# Sequence determinants of a minibinder interface on a DUF6197 family protein

## The target and the starting interface

The target is a DUF6197 family protein from an unclassified *Nonomuraea*; the sequence used may be one domain of it.

Target sequence: MTTTLDLAAAPVLLRAANIITQHGHATGDFNPDSGGYDIPGAIAEASGISPDDWDDTAAGRPTLRDYDTAADHETALAEWKAGRRASLAALRTLLSHLDGAARPEDMSRKELIERISLWNDHDDRTPAEVITALRTAAEAVTPWPTKPGP

The binder is a minibinder of 89 residues, built from strands, loops and two short helices.

Starting binder sequence: MKEKEIAPGITVRYQDKPNEKLNQWPMFVEITKEKIYDFSRKELTEYVRREIGISDEYKSVAAVPYPSEDPGLINVNILFKKKTPEELQ

All structures and binding effects described here are computed from models, and none has been tested by experiment.

The site on the target has two parts. One is helical, with L14, T21, P127, A128, I131, T132, R135, T136 and E139. The other is a loop running from T142 to P148, where W144 and P145 offer a broad nonpolar surface. The site is therefore mostly hydrophobic, with two charged residues, R135 and E139, set among the helical positions.

In the starting model, binder residues I36, L44, P65, I74 and V76 lie against the target's W144, P145 or both, and Y37 covers P145 to P148. Binder L22 sits on P127, A128 and I131. Binder R41 forms a salt bridge with the target's E139, while A62, V64, N77 and L79 line the helical part around L14, R135 and E139. Each variant below is compared with the incumbent, meaning the best-ranked design up to that point.

## The binder helices at W144 and P145

The first variant carries one mutation, L to N at position 44, in helix 2 of the binder. Computed binding goes down sharply, and the incumbent stays. L44 packs against the target's W144, whereas the model finds no reliable placement for N44. A likely reason is polarity: asparagine puts an amide where a greasy side chain had met an aromatic one.

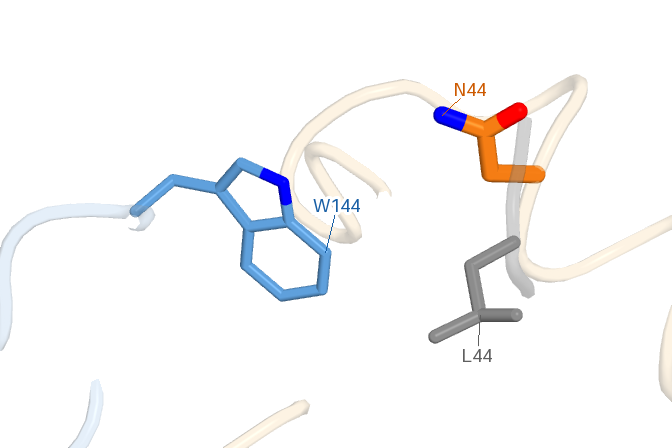
L to N at position 44, with the variant laid onto the earlier design's pose: old side chain gray, new one orange, target residue W144 blue. These views use one predicted model apiece and draw its polar contacts as dashes; the description keeps to bonds found in a majority of the models.

The next variant has I to P at position 36, in helix 1. It is strongly disfavored by the calculation, so the starting design remains the incumbent. I36 rests on the target's W144 and P145, and P36 cannot be positioned with confidence. Proline's rigid ring generally sits poorly in a helix, which may contribute here.

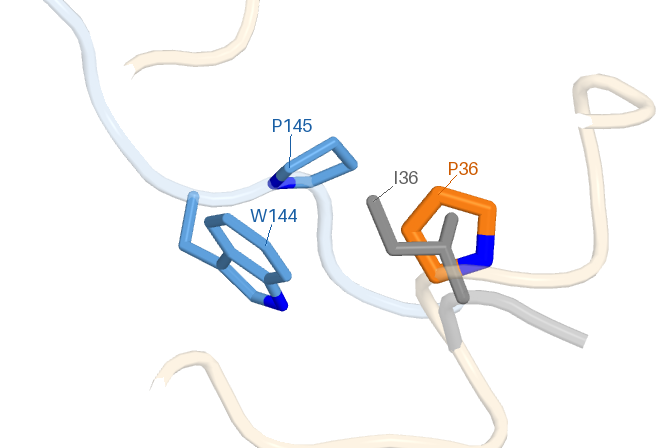
I to P at position 36, shown with target residues W144 and P145.

## Strands 4 and 5, R41 and the L22 loop

Two mutations come together in the next variant: A to I at position 62 in strand 4, and L to I at position 79 in strand 5. Computed binding falls by a large margin, and neither is carried forward. A62 touches the target's R135 and E139, but I62 keeps only R135. I79 still packs on R135, as L79 does. Nearby, binder Q24 exchanges a hydrogen bond to the backbone of A128 for one to R135, and binder N77 loses both its packing on L14 and its hydrogen bond to R135. The added bulk at position 62 may disturb this tight region, although the pair cannot show which mutation is responsible.

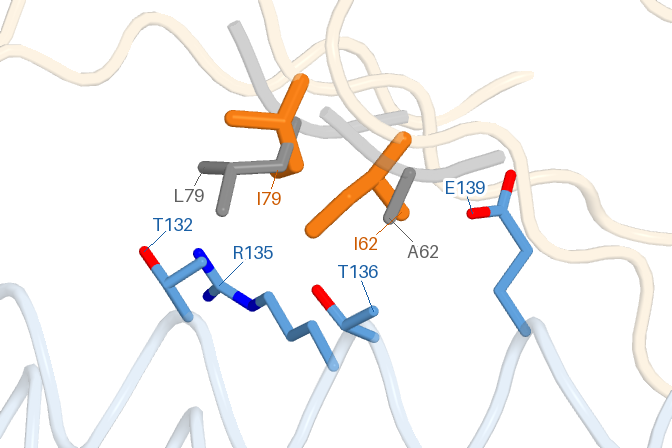
A to I at position 62 and L to I at position 79, shown with target residues T132, R135, T136 and E139.

At position 41, in helix 2, R is replaced by H. The calculation disfavors this variant strongly, and the incumbent is unchanged. R41 packs on the target's E139 and W144, forms a salt bridge with E139 and hydrogen-bonds to the backbone of T142. H41 retains only the W144 contact, and binder L22 also loses its packing on A128. The simplest inference is that histidine, shorter and usually neutral, cannot replace arginine's charged reach.

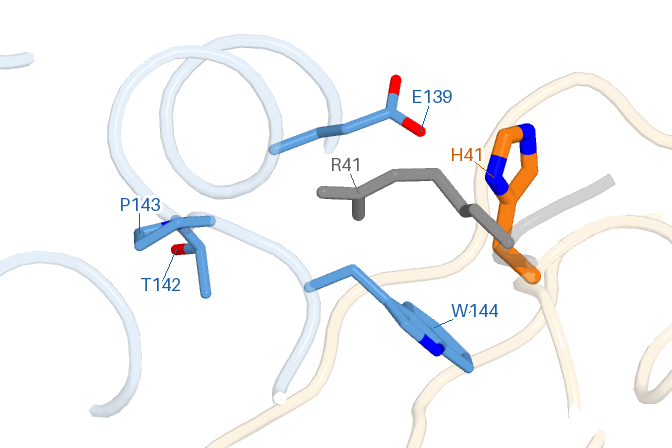
R to H at position 41, shown with target residues E139, T142, P143 and W144.

The next variant combines L to E at position 22, in a binder loop, with A to N at position 62. Its computed binding is far lower than the incumbent's, which stays in place. L22 packs on the target's P127, A128 and I131; E22 gives up all of that packing and makes a hydrogen bond to the backbone of A128. N62 keeps the contacts of A62 with R135 and E139, while binder N77 loses its hydrogen bond to R135. A negative charge probably suits the nonpolar patch under position 22 poorly, but the two mutations are not separated here.

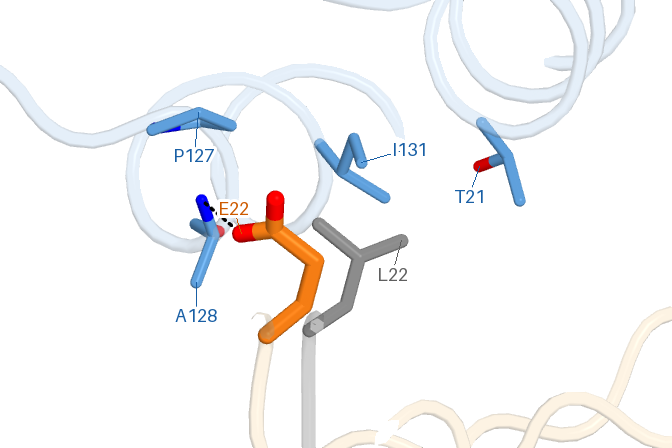
L to E at position 22, shown with target residues T21, P127, A128 and I131.

Position 22 changes again, this time from L to F, together with N to R at position 77 in strand 5. Computed binding again drops steeply, and the starting design is kept. F22 preserves all three of L22's contacts. The larger change is at position 77, where N77 packs on the target's L14 and hydrogen-bonds to R135. R77 instead hydrogen-bonds to N18 and places a positive charge close to R135; binder Y66 also loses its contact with L14. Repulsion between like charges is a plausible cost, though this pair alone cannot assign it.

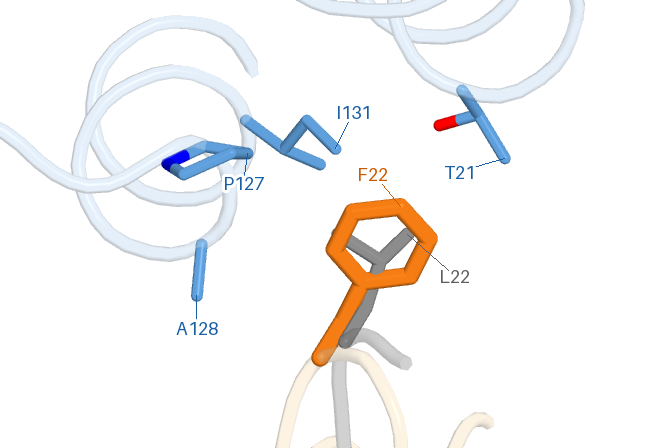
L to F at position 22, shown with target residues T21, P127, A128 and I131.

## Position 65 and the face of strand 5

Here the mutations are I to V at position 36 and P to R at position 65. The variant is heavily disfavored by the calculation, and neither change is retained. I36 covers the target's W144 and P145, and P65, in strand 4, packs on T142, W144 and P145. In the variant, neither V36 nor R65 has a dependable placement. Arginine brings length and charge to a largely nonpolar contact, which may weigh more than the small trim from isoleucine to valine, but the effects remain joined.

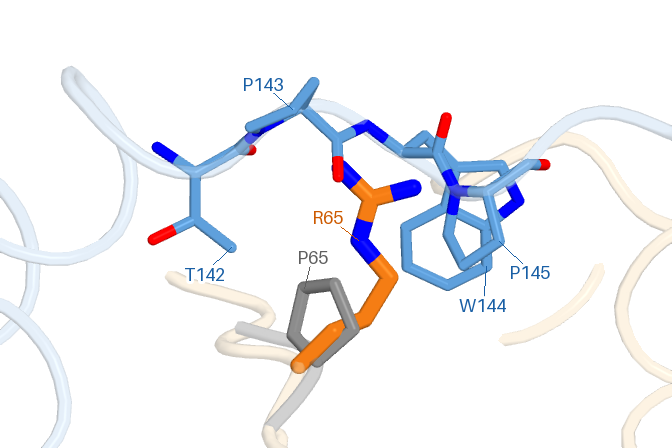
P to R at position 65, with the variant laid onto the earlier design's pose and target residues T142, P143, W144 and P145 drawn.

N to R at position 77 now appears alone. Computed binding goes down sharply, and the incumbent remains the starting design. This shows that the single mutation is enough for a large predicted loss. N77's packing on the target's L14 and its hydrogen bond to R135 are no longer seen, and R77 has no reliable position. Unfavorable charge near R135 is a reasonable explanation, but an uncertain one without a settled pose.

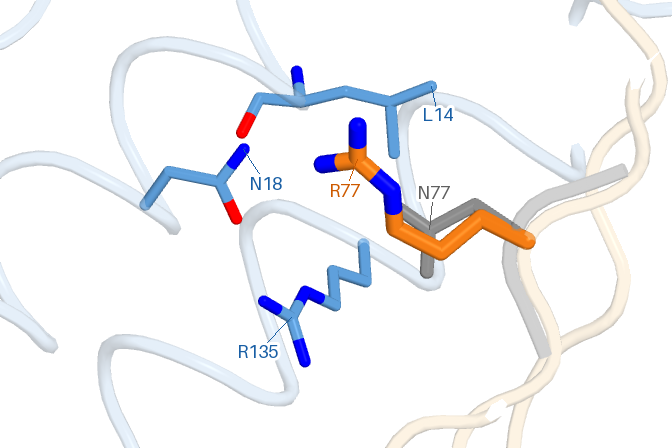
N to R at position 77, shown with target residues L14, N18 and R135.

Farther along strand 5, K becomes V at position 81. Computed binding goes up, and this variant becomes the new incumbent. Both K81 and V81 only graze the target's T132, so the contacts do not explain the gain. The mutation does exchange a charged side chain for a compact hydrophobic one, but the model gives no direct reason why that helps.

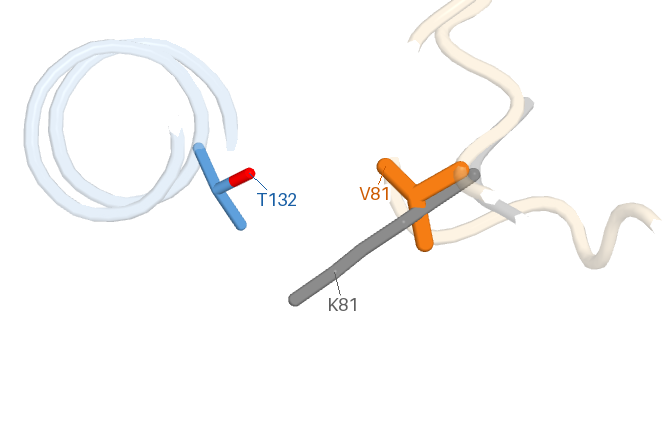
K to V at position 81, shown with target residue T132.

## Strands 3 and 4 and the outer loops

With V81 now in the background, F is changed to P at position 28, in strand 3. The calculation disfavors the variant, by less than the steep drops above but still plainly, and the incumbent is kept. F28 makes only slight contact with the target's N18 and R135, and P28 makes no lasting one. Proline tends to interrupt strands, so the cost may lie partly in the binder's own structure.

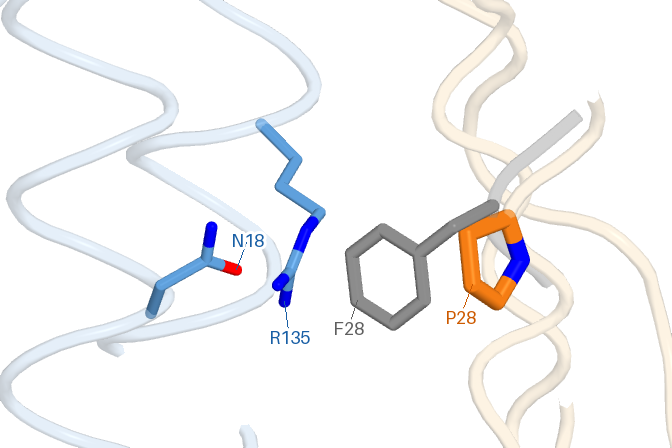
F to P at position 28, shown with target residues N18 and R135.

The next variant alters two strand 4 residues, with A to Q at position 62 and V to N at position 64. Computed binding is much lower, and the K81V design remains the incumbent. There, A62 packs on the target's R135, T136 and E139, and V64 on L14, A138, E139 and T142. Neither new side chain is placed with confidence. Both mutations add polarity, and Q62 also adds length; either could contribute.

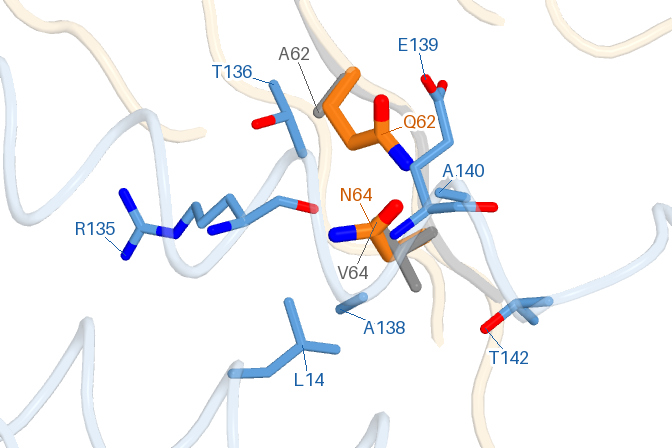
V to N at position 64 and A to Q at position 62, with the variant laid onto the earlier design's pose and target residues L14, R135, T136, A138, E139, A140 and T142 drawn.

In a loop away from the main contacts, E is replaced by R at position 69. Computed binding is essentially level, and the incumbent is not replaced. Neither E69 nor R69 holds a steady contact with the target, which fits the lack of response even to a full reversal of charge.

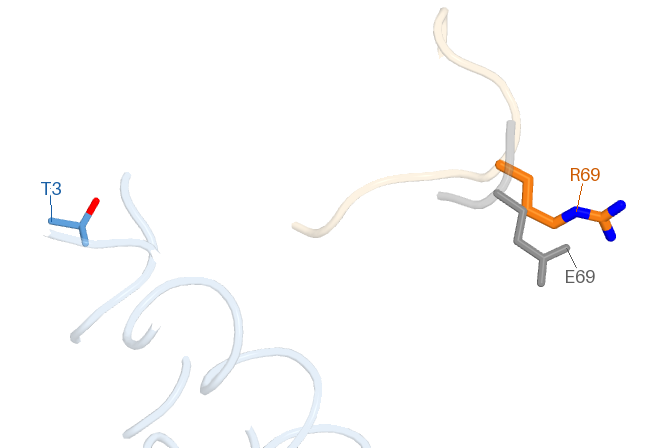
E to R at position 69, shown with target residue T3.

Positions 36 and 65 change together once more, now as I to M and P to S. The calculation disfavors the variant strongly, and the incumbent stands. M36 keeps I36's packing on the target's W144 and P145. S65 keeps only P145, losing the contacts P65 has with T142 and W144. Serine's smaller, more polar side chain is a plausible source of the loss, but a contribution from M36 cannot be excluded.

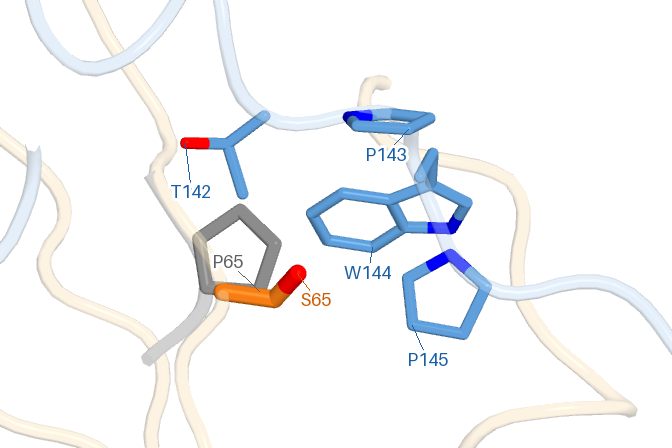
P to S at position 65, shown with target residues T142, P143, W144 and P145.

N to R at position 19, in a loop, is joined by A to E at position 62. Computed binding drops by a wide margin, so both mutations are left out. N19 has only a light contact with the target's T21, whereas A62 packs on R135, T136 and E139. Neither R19 nor E62 settles into a trustworthy position. Negative charge near E139 could be unfavorable, but with R135 also close by and two mutations present, that remains tentative.

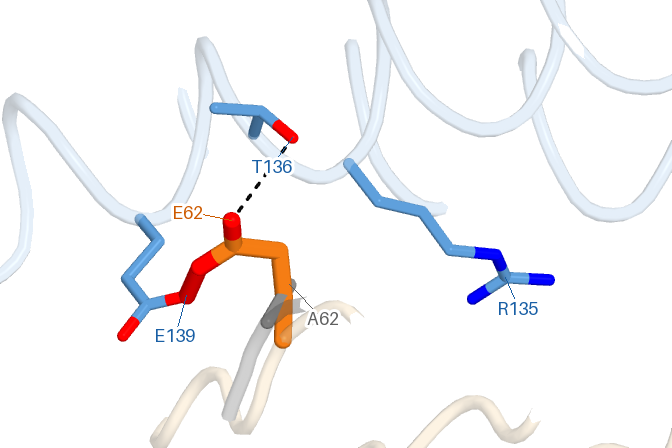
A to E at position 62, shown with target residues R135, T136 and E139.

## From the L22 loop back to strand 5

L to Q at position 22 is the only mutation in the next variant. It is strongly disfavored by the calculation, and the incumbent is unchanged. Q22 gains hydrogen bonds to the backbone of the target's I20 and T21 and packs on T21, P127 and I131, but loses A128. Binder Q24 also loses its hydrogen bond to T132. The new polar contacts apparently do not make up for giving up leucine's hydrophobic side chain.

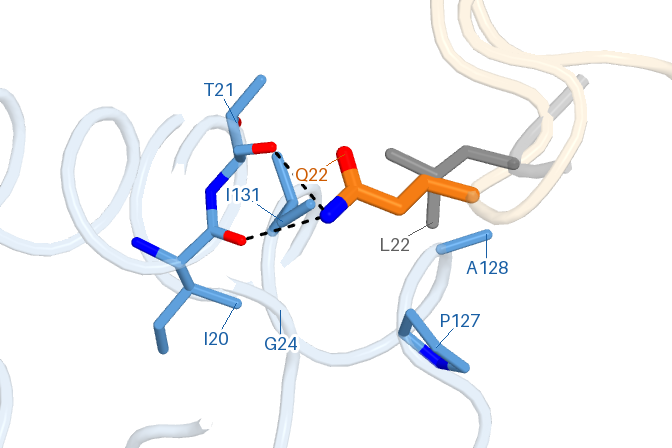
L to Q at position 22, shown with target residues I20, T21, G24, P127, A128 and I131.

V to K at position 64 is also tested alone. Computed binding goes down sharply, and V64 is retained. V64 packs on the target's L14, A138, E139 and T142, while K64 has no dependable placement. A long, charged side chain is probably a poor substitute for a compact hydrophobic one here, even with E139 nearby.

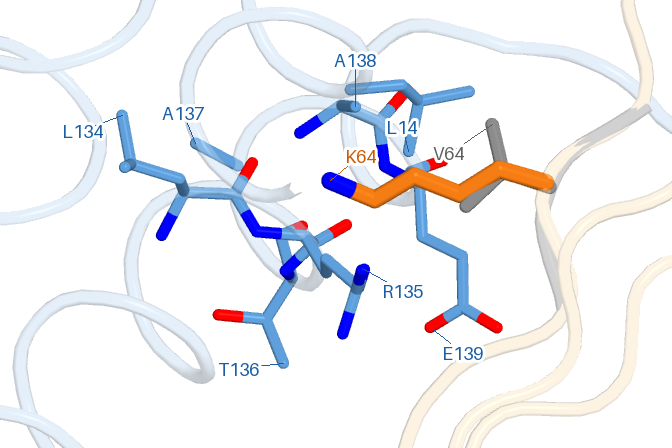
V to K at position 64, with the variant laid onto the earlier design's pose and target residues L14, L134, R135, T136, A137, A138 and E139 drawn.

The following variant pairs R to F at position 41 with N to E at position 77. Its computed binding is far below the incumbent's, which remains in place. F41 still packs on the target's W144 but loses the salt bridge and packing with E139 and the hydrogen bond to the backbone of T142. E77 no longer holds N77's contact with L14, and binder Q24 loses its contacts with A128 and T132. Phenylalanine cannot supply arginine's charge, a likely part of the loss, though the share due to E77 is unknown.

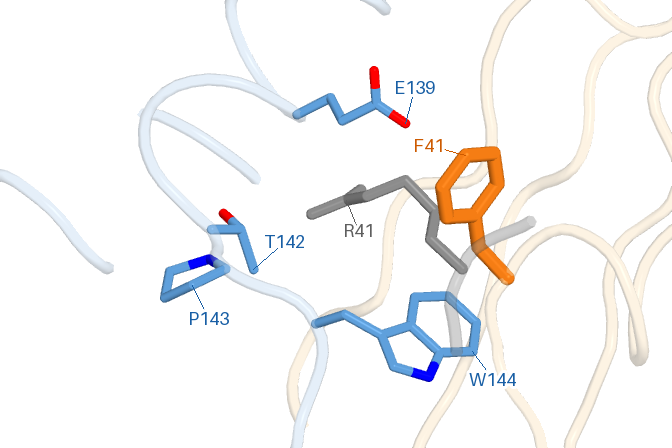
R to F at position 41, shown with target residues E139, T142, P143 and W144.

The next variant carries D to S at position 56, in a loop, and L to F at position 79, in strand 5. It is favored by the calculation and becomes the incumbent. Position 56 has no steady contact with the target before or after. F79 packs on R135, as L79 does. Around it, Q24 gains a hydrogen bond to R135 but loses its contacts with A128, the backbone of binder V61 gains a hydrogen bond to T136, and L22 loses its packing on P127. The broader aromatic side chain may suit R135, but the pair does not isolate its effect from that of S56.

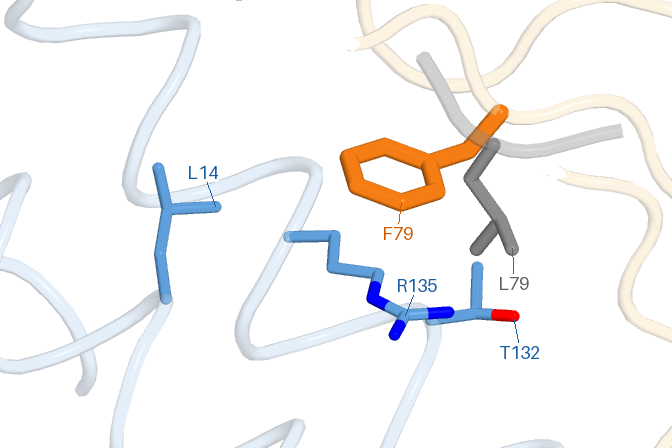
L to F at position 79, shown with target residues L14, T132 and R135.

This last variant is the overall best. It differs from the starting design by D56S, L79F and K81V, and its computed binding is far higher than the start's.

Final binder sequence: MKEKEIAPGITVRYQDKPNEKLNQWPMFVEITKEKIYDFSRKELTEYVRREIGISSEYKSVAAVPYPSEDPGLINVNIFFVKKTPEELQ

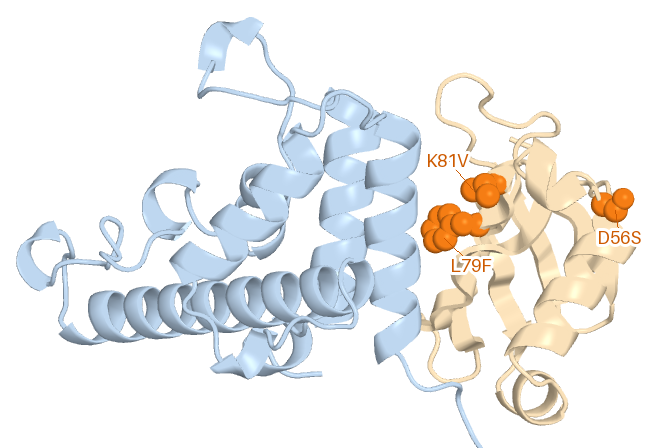
The whole final complex, with the target pale blue, the binder pale orange and the side chains that differ from the start shown as orange spheres.

## What this target wants from a binder

The predictions favor a hydrophobic surface against the target's W144 and P145. Leucine at position 44 is preferred to asparagine, and isoleucine at position 36 to proline; both comparisons are single mutations. Proline at position 65 looks valuable as well, but arginine and serine there were tried only alongside changes at position 36, so its own share is unsettled.

R41 links this surface to the helical part of the site. Histidine alone is strongly disfavored, and phenylalanine fares poorly in company with N77E. Both keep the W144 contact and lose the salt bridge to E139, so the predictions favor a long, positively charged side chain here.

Around the target's helices, the binder does best with compact hydrophobic residues at two positions. Leucine at 22 is preferred to glutamine, even though glutamine adds hydrogen bonds; phenylalanine at 22 remains unresolved, because it was paired with the unfavorable N77R. Valine at 64 is preferred to lysine. Alanine at 62 outlasts isoleucine, asparagine, glutamine and glutamate, but each arrived with another mutation, so the case for a small residue there is suggestive only.

Near R135, added positive charge is best avoided at position 77, where arginine alone is strongly disfavored. Phenylalanine at 79 is a promising partner for R135, with the caveat that it came with D56S. Valine at 81 is favored on its own, for reasons the contacts leave open. Proline is best kept out of positions 28 and 36. Position 69, which lacks steady contact, appears free to vary, at least between glutamate and arginine.